# Editing a nanobody against a UBA/THIF-type protein

The target is a UBA/THIF-type NAD/FAD binding protein (MOCS3, UBA4, moeB) from Nitrososphaerota.

Target sequence, possibly a single domain: MCGRNRGKRTFSVTPTYHVALNVDDITSIAKDRGFIVENLGDLGISMRTNDISVSFMKSGSAVLVGPKDEQEATSLYKDLLGVKSIITEHKNI

Starting nanobody, numbered sequentially like the target: QVQLVESGGGLVQAGGSLRLSCAASGFTDPPVIMAWYRQAPGKEREWVAAIFPYNGEIKYADSVKGRFTISRDNAKNTVYLQMNSLKPEDTAVYYCYVLAFDSYWGQGTQVTVSA

Predicted complex (target, then binder):
Amino acid sequence: MCGRNRGKRTFSVTPTYHVALNVDDITSIAKDRGFIVENLGDLGISMRTNDISVSFMKSGSAVLVGPKDEQEATSLYKDLLGVKSIITEHKNI
Amino acid sequence: QVQLVESGGGLVQAGGSLRLSCAASGFTDPPVIMAWYRQAPGKEREWVAAIFPYNGEIKYADSVKGRFTISRDNAKNTVYLQMNSLKPEDTAVYYCYVLAFDSYWGQGTQVTVSA
């Protein structure tokens, strides 16, 4: 029996732009990607699969557990956040 | 086996203080989020305070800011909630929450604040 691999990597992503979370959009995207979603109230929103865990804070910062490197973590962050949330904030500035 | 053991709840008069502890054990990875939530009868569970050990960030709900202090023991995956100037509306079951890879909830500890 192979040993359990428990050394998953953790990444913190802080957006360089002002981000307003669209919780309903994030939830829909996450469920479509097979995440189980947990609403953390005013703290934010958490979601996970067997291999990946992602937690968004209300500020738009997130912690991701399981991506293999920072590039994968950043890409997943953007995919889950939704282009609408980022583009809307950036467009209005 | 992951275990969260909460302690420190009880009955206290308004204006009093309590310190909650949550000892987290059985984790092979460091916690990513350590938090306290609470749930009053007939209300939704709400977050109270959180530490993000990975980046050192600490957050409080507006209703407790200035009265409650979250802290952790760096060596022992133990998180504390110091509750000062307690009010009857702080009456609730307080839950420890820890995210490592999976999320885990403690069993809860009752805090009752009498007028």

All structures and binding outcomes here are computed predictions, not measurements.

## Step 1: F101→L

In the binder's CDR3, F101 packs against target K8, N50, D51, I52 and V65, and its backbone hydrogen-bonds to target S53. Is F101→L predicted to bind worse than the starting design?

Result: No, they are comparable. Leucine keeps target K8, D51 and I52 but loses the other contacts, so a smaller hydrophobic side chain seems adequate here. F101 stays.

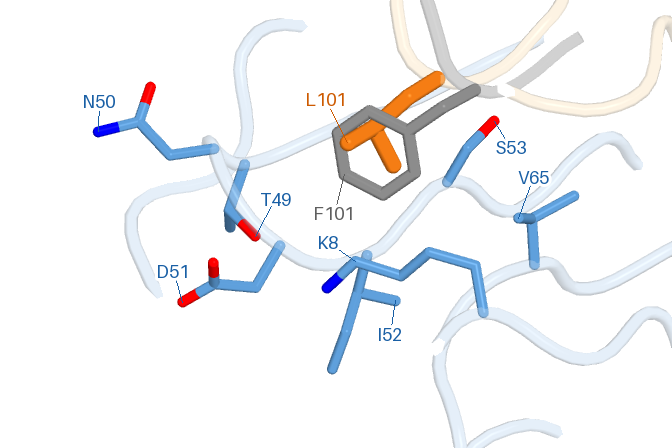
F101→L near target K8, D51 and I52, with the old side chain gray, the new one orange and target residues blue. The close-ups each come from a single predicted structure, whose polar contacts are dashed; only those that persist from model to model count as bonds in the text.

## Step 2: Y97→T

The binder's Y97, in CDR3, rests against target L40. Is Y97→T expected to increase affinity?

Result: No, little change is expected. The short threonine makes no steady target contact, while binder I33 picks up target M57. The ring appears dispensable in this design, but removing it brings no advantage, and Y97 stays.

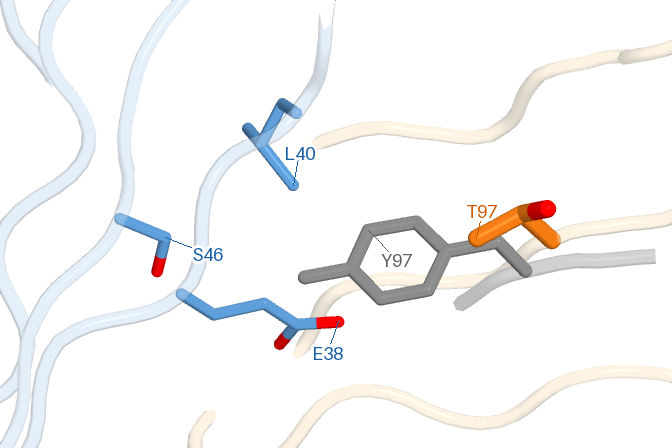
Y97→T with target E38, L40 and S46.

## Step 3: V32→Y

V32, in the binder's CDR1, lies against V63 on a target strand. Is V32→Y favourable or unfavourable for predicted binding?

Result: Neither; it looks neutral. Tyrosine packs on target V65 instead, apparently trading one hydrophobic contact for another. The edit is not kept.

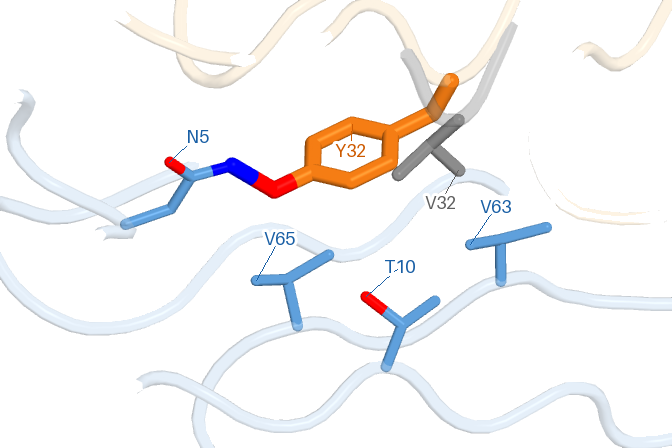
V32→Y with target V63 and V65.

## Step 4: Y54→L

The binder's Y54, in CDR2, packs along target T10, F11 and S12 and hydrogen-bonds to the backbone of T10. Does Y54→L make a worse binder in the prediction?

Result: No, a better one. Leucine keeps only the packing on target T10, and binder I33 gains contact with target L43. The smaller side chain may let neighbouring residues settle more closely, though the contacts alone do not explain the gain. Y54→L is carried forward.

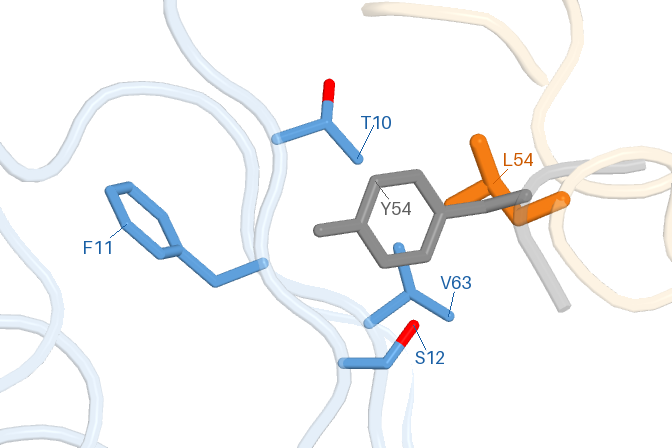
Y54→L beside target T10, F11 and S12.

## Step 5: I33→A

In the best design so far, CDR1 residue I33 touches target L43 and M57. Is I33→A expected to raise affinity?

Result: No, a large decrease is expected. The complex can no longer be modelled with confidence, so there are no reliable new contacts to inspect. Isoleucine probably fits this hydrophobic patch in a way that a lone methyl group cannot. I33 stays.

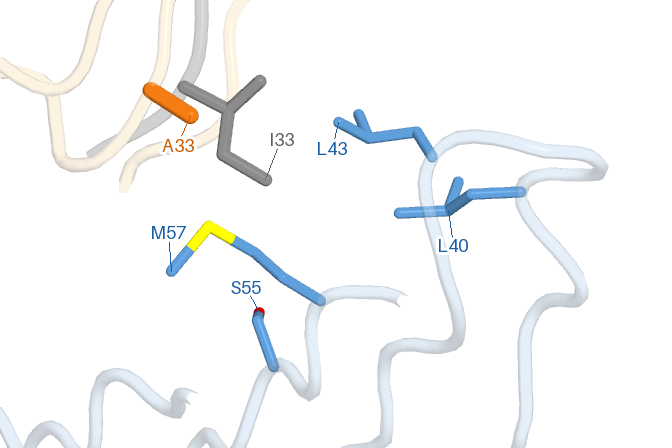
I33→A with target L40, L43, S55 and M57.

## Step 6: S103→M

S103, in the binder's CDR3, hydrogen-bonds to target E38. Does the prediction count S103→M as favourable or unfavourable?

Result: Strongly unfavourable, with no dependable binding arrangement. Methionine is bulkier and lacks serine's hydroxyl, so it plausibly suits the space beside the target's carboxylate poorly. The edit is dropped.

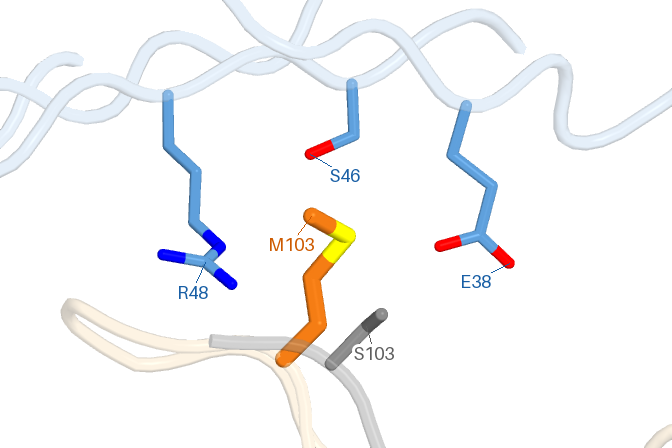
S103→M with target E38, S46 and R48.

## Step 7: F52→I

The binder's F52, in CDR2, sits against target L43 and M57. Is F52→I predicted to bind worse than the best design so far?

Result: No, it is better. Isoleucine keeps target M57 and gives up L43. Elsewhere, binder L54 gains target F11, and binder I33 loses target L43. A compact aliphatic group may fit beside the methionine better than a ring does, but the contacts offer no clear explanation. F52→I joins Y54→L.

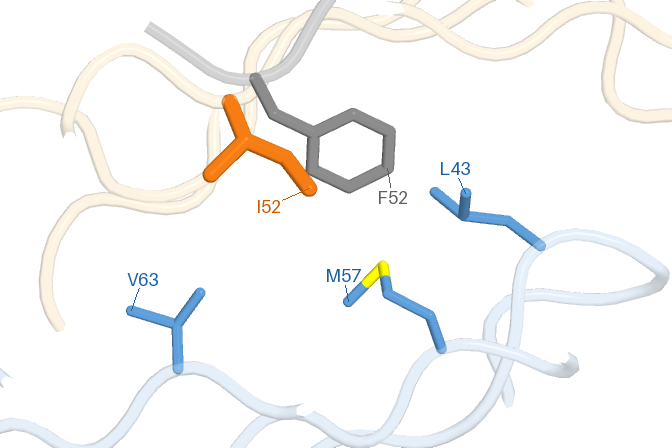
F52→I with target L43, M57 and V63.

## Step 8: D29→F

D29, in the binder's CDR1, only grazes N5 in the target's N-terminal loop. Should D29→F be expected to increase affinity?

Result: No, it should stay about the same. Phenylalanine packs on target N5, K8 and V65, while binder L54 loses target F11. The added packing may be too peripheral to count, or may be offset by that loss. D29 stays.

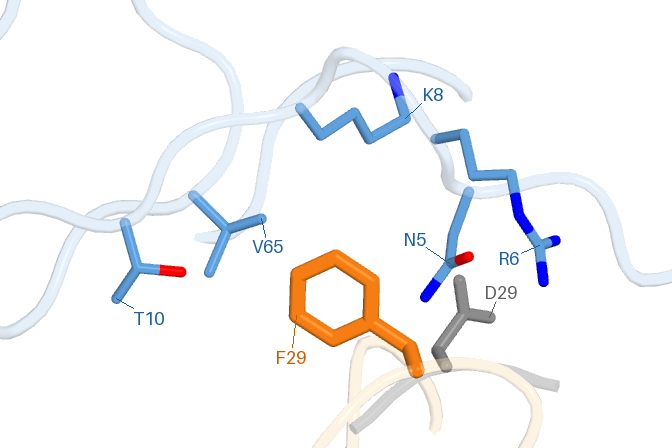
D29→F with target N5, K8 and V65.

## Step 9: I33→R

The binder's I33 now packs against target M57 alone. Is I33→R favourable or unfavourable for modelled binding?

Result: Very unfavourable; the model finds no convincing way to dock the nanobody. A long, charged side chain is probably a poor match for this hydrophobic spot. Like alanine, arginine fails to replace I33, and the edit is discarded.

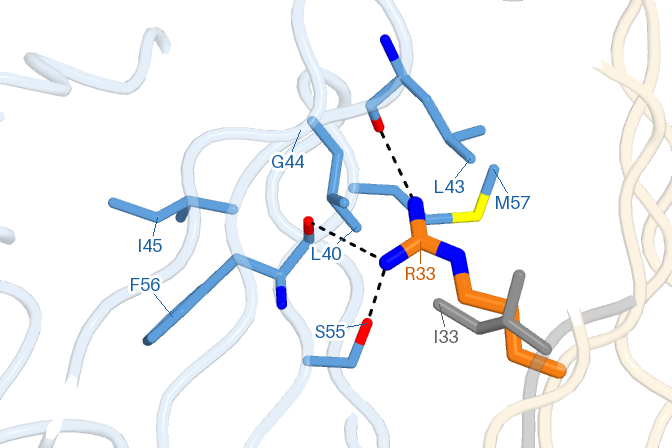
I33→R with target L40, L43, S55 and M57.

## Step 10: P30→D

P30, in the binder's CDR1, has no persistent contact with the target. Is the P30→D variant worse at binding in the prediction?

Result: No, the two are comparable. Aspartate packs on target R4, and its backbone hydrogen-bonds to target N5. These contacts with a probably mobile loop may do little more than replace contacts with water. P30 stays.

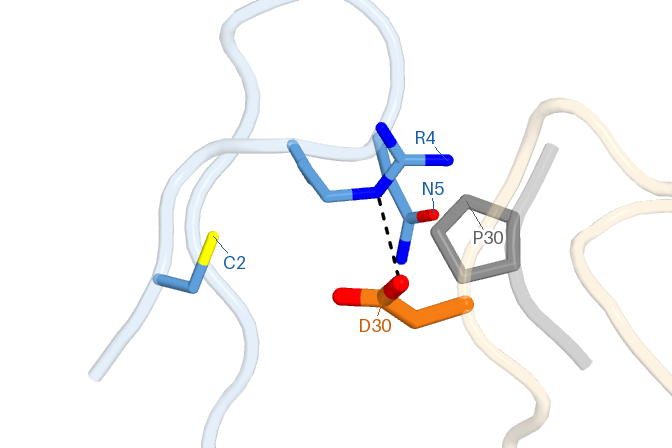
P30→D with target C2, R4 and N5.

## Step 11: I33→Y

Binder I33 still rests on target M57. Is an increase in affinity expected from I33→Y?

Result: No, a steep decrease is expected, again without a trustworthy model of the complex. With small, charged and aromatic replacements all faring badly, the site seems to need isoleucine's size and shape as well as its hydrophobicity. That could reflect target contact or support for the binder's own loops. I33 stays.

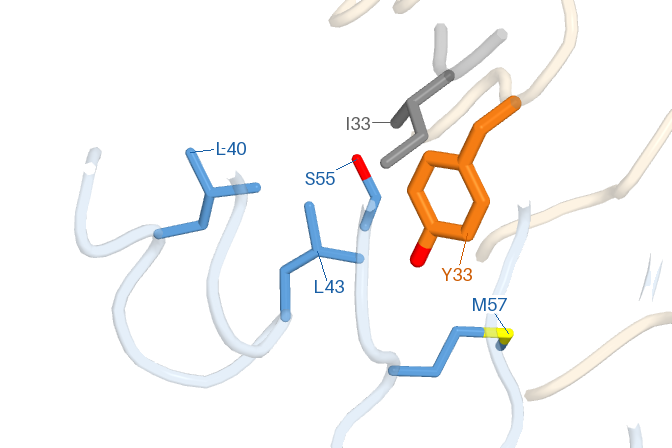
I33→Y with target L40, L43, S55 and M57.

## Step 12: L99→R

L99, in the binder's CDR3, makes only slight contact with target S46 and S55. Is L99→R predicted to be favourable or unfavourable?

Result: Favourable. Arginine forms a salt bridge with target E38, packs on S46, and hydrogen-bonds to S53 and the backbone of M47. Binder F101 also gains packing on target R48 and a backbone hydrogen bond to target S53.

This part of the target's sheet offers a carboxylate, hydroxyls and backbone groups, which leucine cannot bond with. Arginine's reach, charge and hydrogen-bond donors probably explain the improvement. L99→R is carried forward.

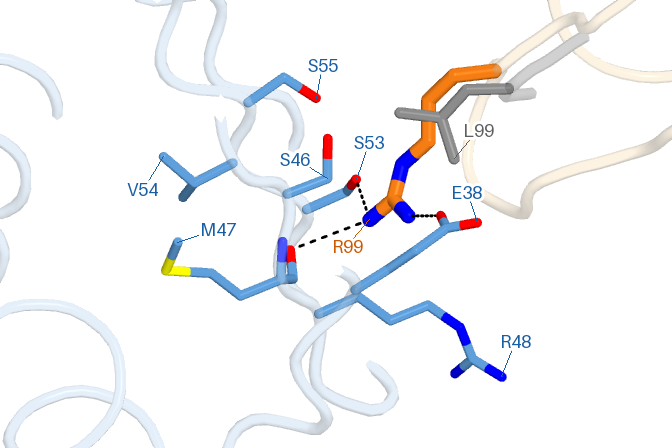
L99→R with target E38, S46, M47 and S53.

## Step 13: P30→D

With R99 in place, the binder's P30 packs on target C2 and R4. In this setting, is P30→D predicted to bind worse than the best design so far?

Result: No, they are again comparable. Aspartate hydrogen-bonds to the backbone of target R4, and its own backbone bonds to target N5. Exchanging packing for polar contacts at this loop seems an even trade, so P30 remains.

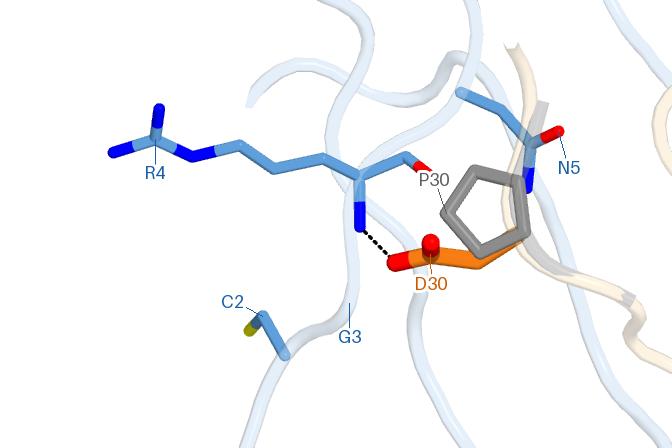
P30→D in the R99 design, with target C2, G3, R4 and N5.

## Step 14: D29→F

The binder's D29 now packs on target R6, forms a salt bridge with it and hydrogen-bonds to its backbone. Is D29→F expected to increase affinity here?

Result: No, no real change is expected. Phenylalanine gives up target R6 and packs on K8. The salt bridge looks convincing in the structure but appears replaceable, perhaps because it is exposed to water. D29 remains.

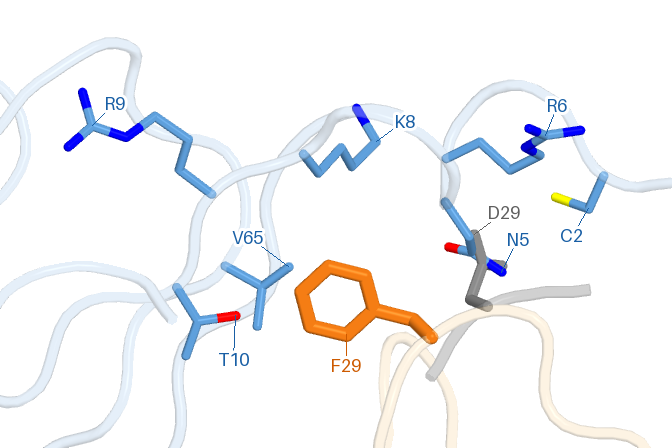
D29→F in the R99 design, with target N5, R6 and K8.

## Step 15: S103→R

Binder S103 still hydrogen-bonds to target E38, which now also pairs with binder R99. Is S103→R favourable or unfavourable for predicted binding?

Result: Unfavourable. The new arginine packs on target E38 and forms a salt bridge with it, but the surrounding contacts shift. Binder R99 gains a hydrogen bond to target S46, loses its bond to the M47 backbone and comes close to the like-charged target R48. Binder F101 loses its backbone bond to target S53, and binder D29 its salt bridge with target R6.

The larger side chain probably disturbs more than its charge repays. S103 stays.

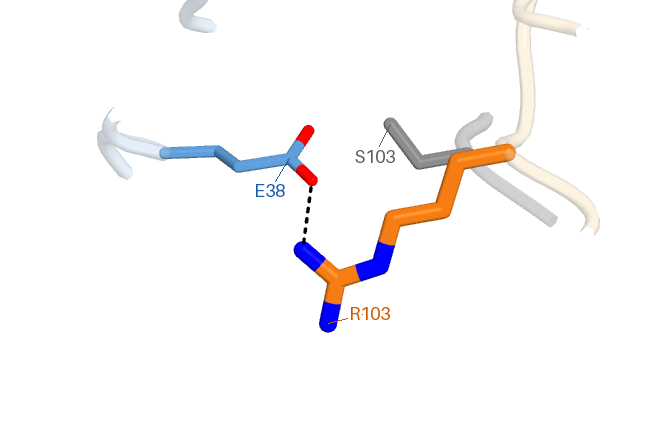
S103→R beside target E38.

## Step 16: S103→L

The binder's S103 retains its hydrogen bond to target E38. Is S103→L predicted to bind worse than the best design so far?

Result: Yes, far worse. Leucine packs against target E38 but cannot hydrogen-bond with it. Binder Y97 loses its own hydrogen bond to E38, binder F101 loses its backbone bond to target S53, and binder R99 swaps packing on target S46 for a hydrogen bond.

Methionine, arginine and leucine all add bulk here, and the nonpolar pair fare worst, which suggests a need for something both small and polar. S103 stays.

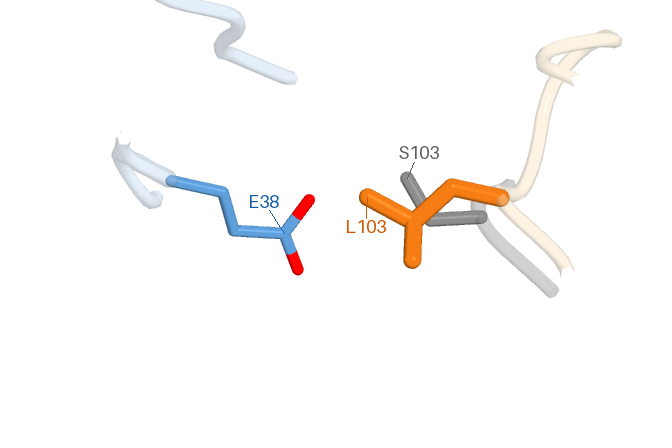
S103→L beside target E38.

## The final design

The best design overall carries Y54→L, F52→I and L99→R, and is predicted to bind far better than the starting nanobody, with a confidently modelled interface.

Final sequence: QVQLVESGGGLVQAGGSLRLSCAASGFTDPPVIMAWYRQAPGKEREWVAAIIPLNGEIKYADSVKGRFTISRDNAKNTVYLQMNSLKPEDTAVYYCYVRAFDSYWGQGTQVTVSA

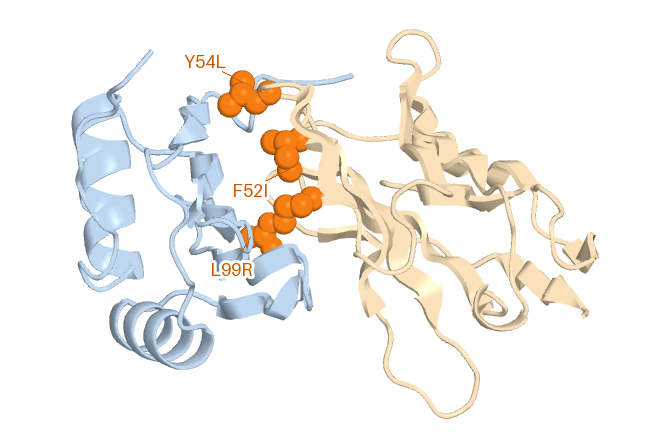
The final complex, with the target pale blue, the binder pale orange and side chains that differ from the start shown as orange spheres.

## What does this target want from a binder?

The predictions favour a polar network around target E38. Binder R99 supplies a long, positive side chain that also reaches target M47 and S53, while binder S103 supplies a small hydroxyl-bearing one. Binder Y97 bonds to E38 too, although threonine was tolerated there before R99 arrived. Nearby, binder F101 packs against the target's N50–I52 loop, where leucine was also tolerated earlier.

On the hydrophobic side, the predictions favour medium-sized aliphatic residues: binder I33 and I52 against target M57, and binder L54 in place of tyrosine along the target's T10–S12 strand. Binder Y37, W47 and A50 cover target L40 and L43, and binder D102 pairs with target R6 and R48, but these positions were never varied, so their importance is untested.

The changes to avoid, according to the predictions, are small, charged or aromatic replacements for binder I33 and bulky side chains at binder position 103, even one that makes a salt bridge. The edits tried at binder positions 29, 30 and 32 rearrange contacts without improving predicted binding.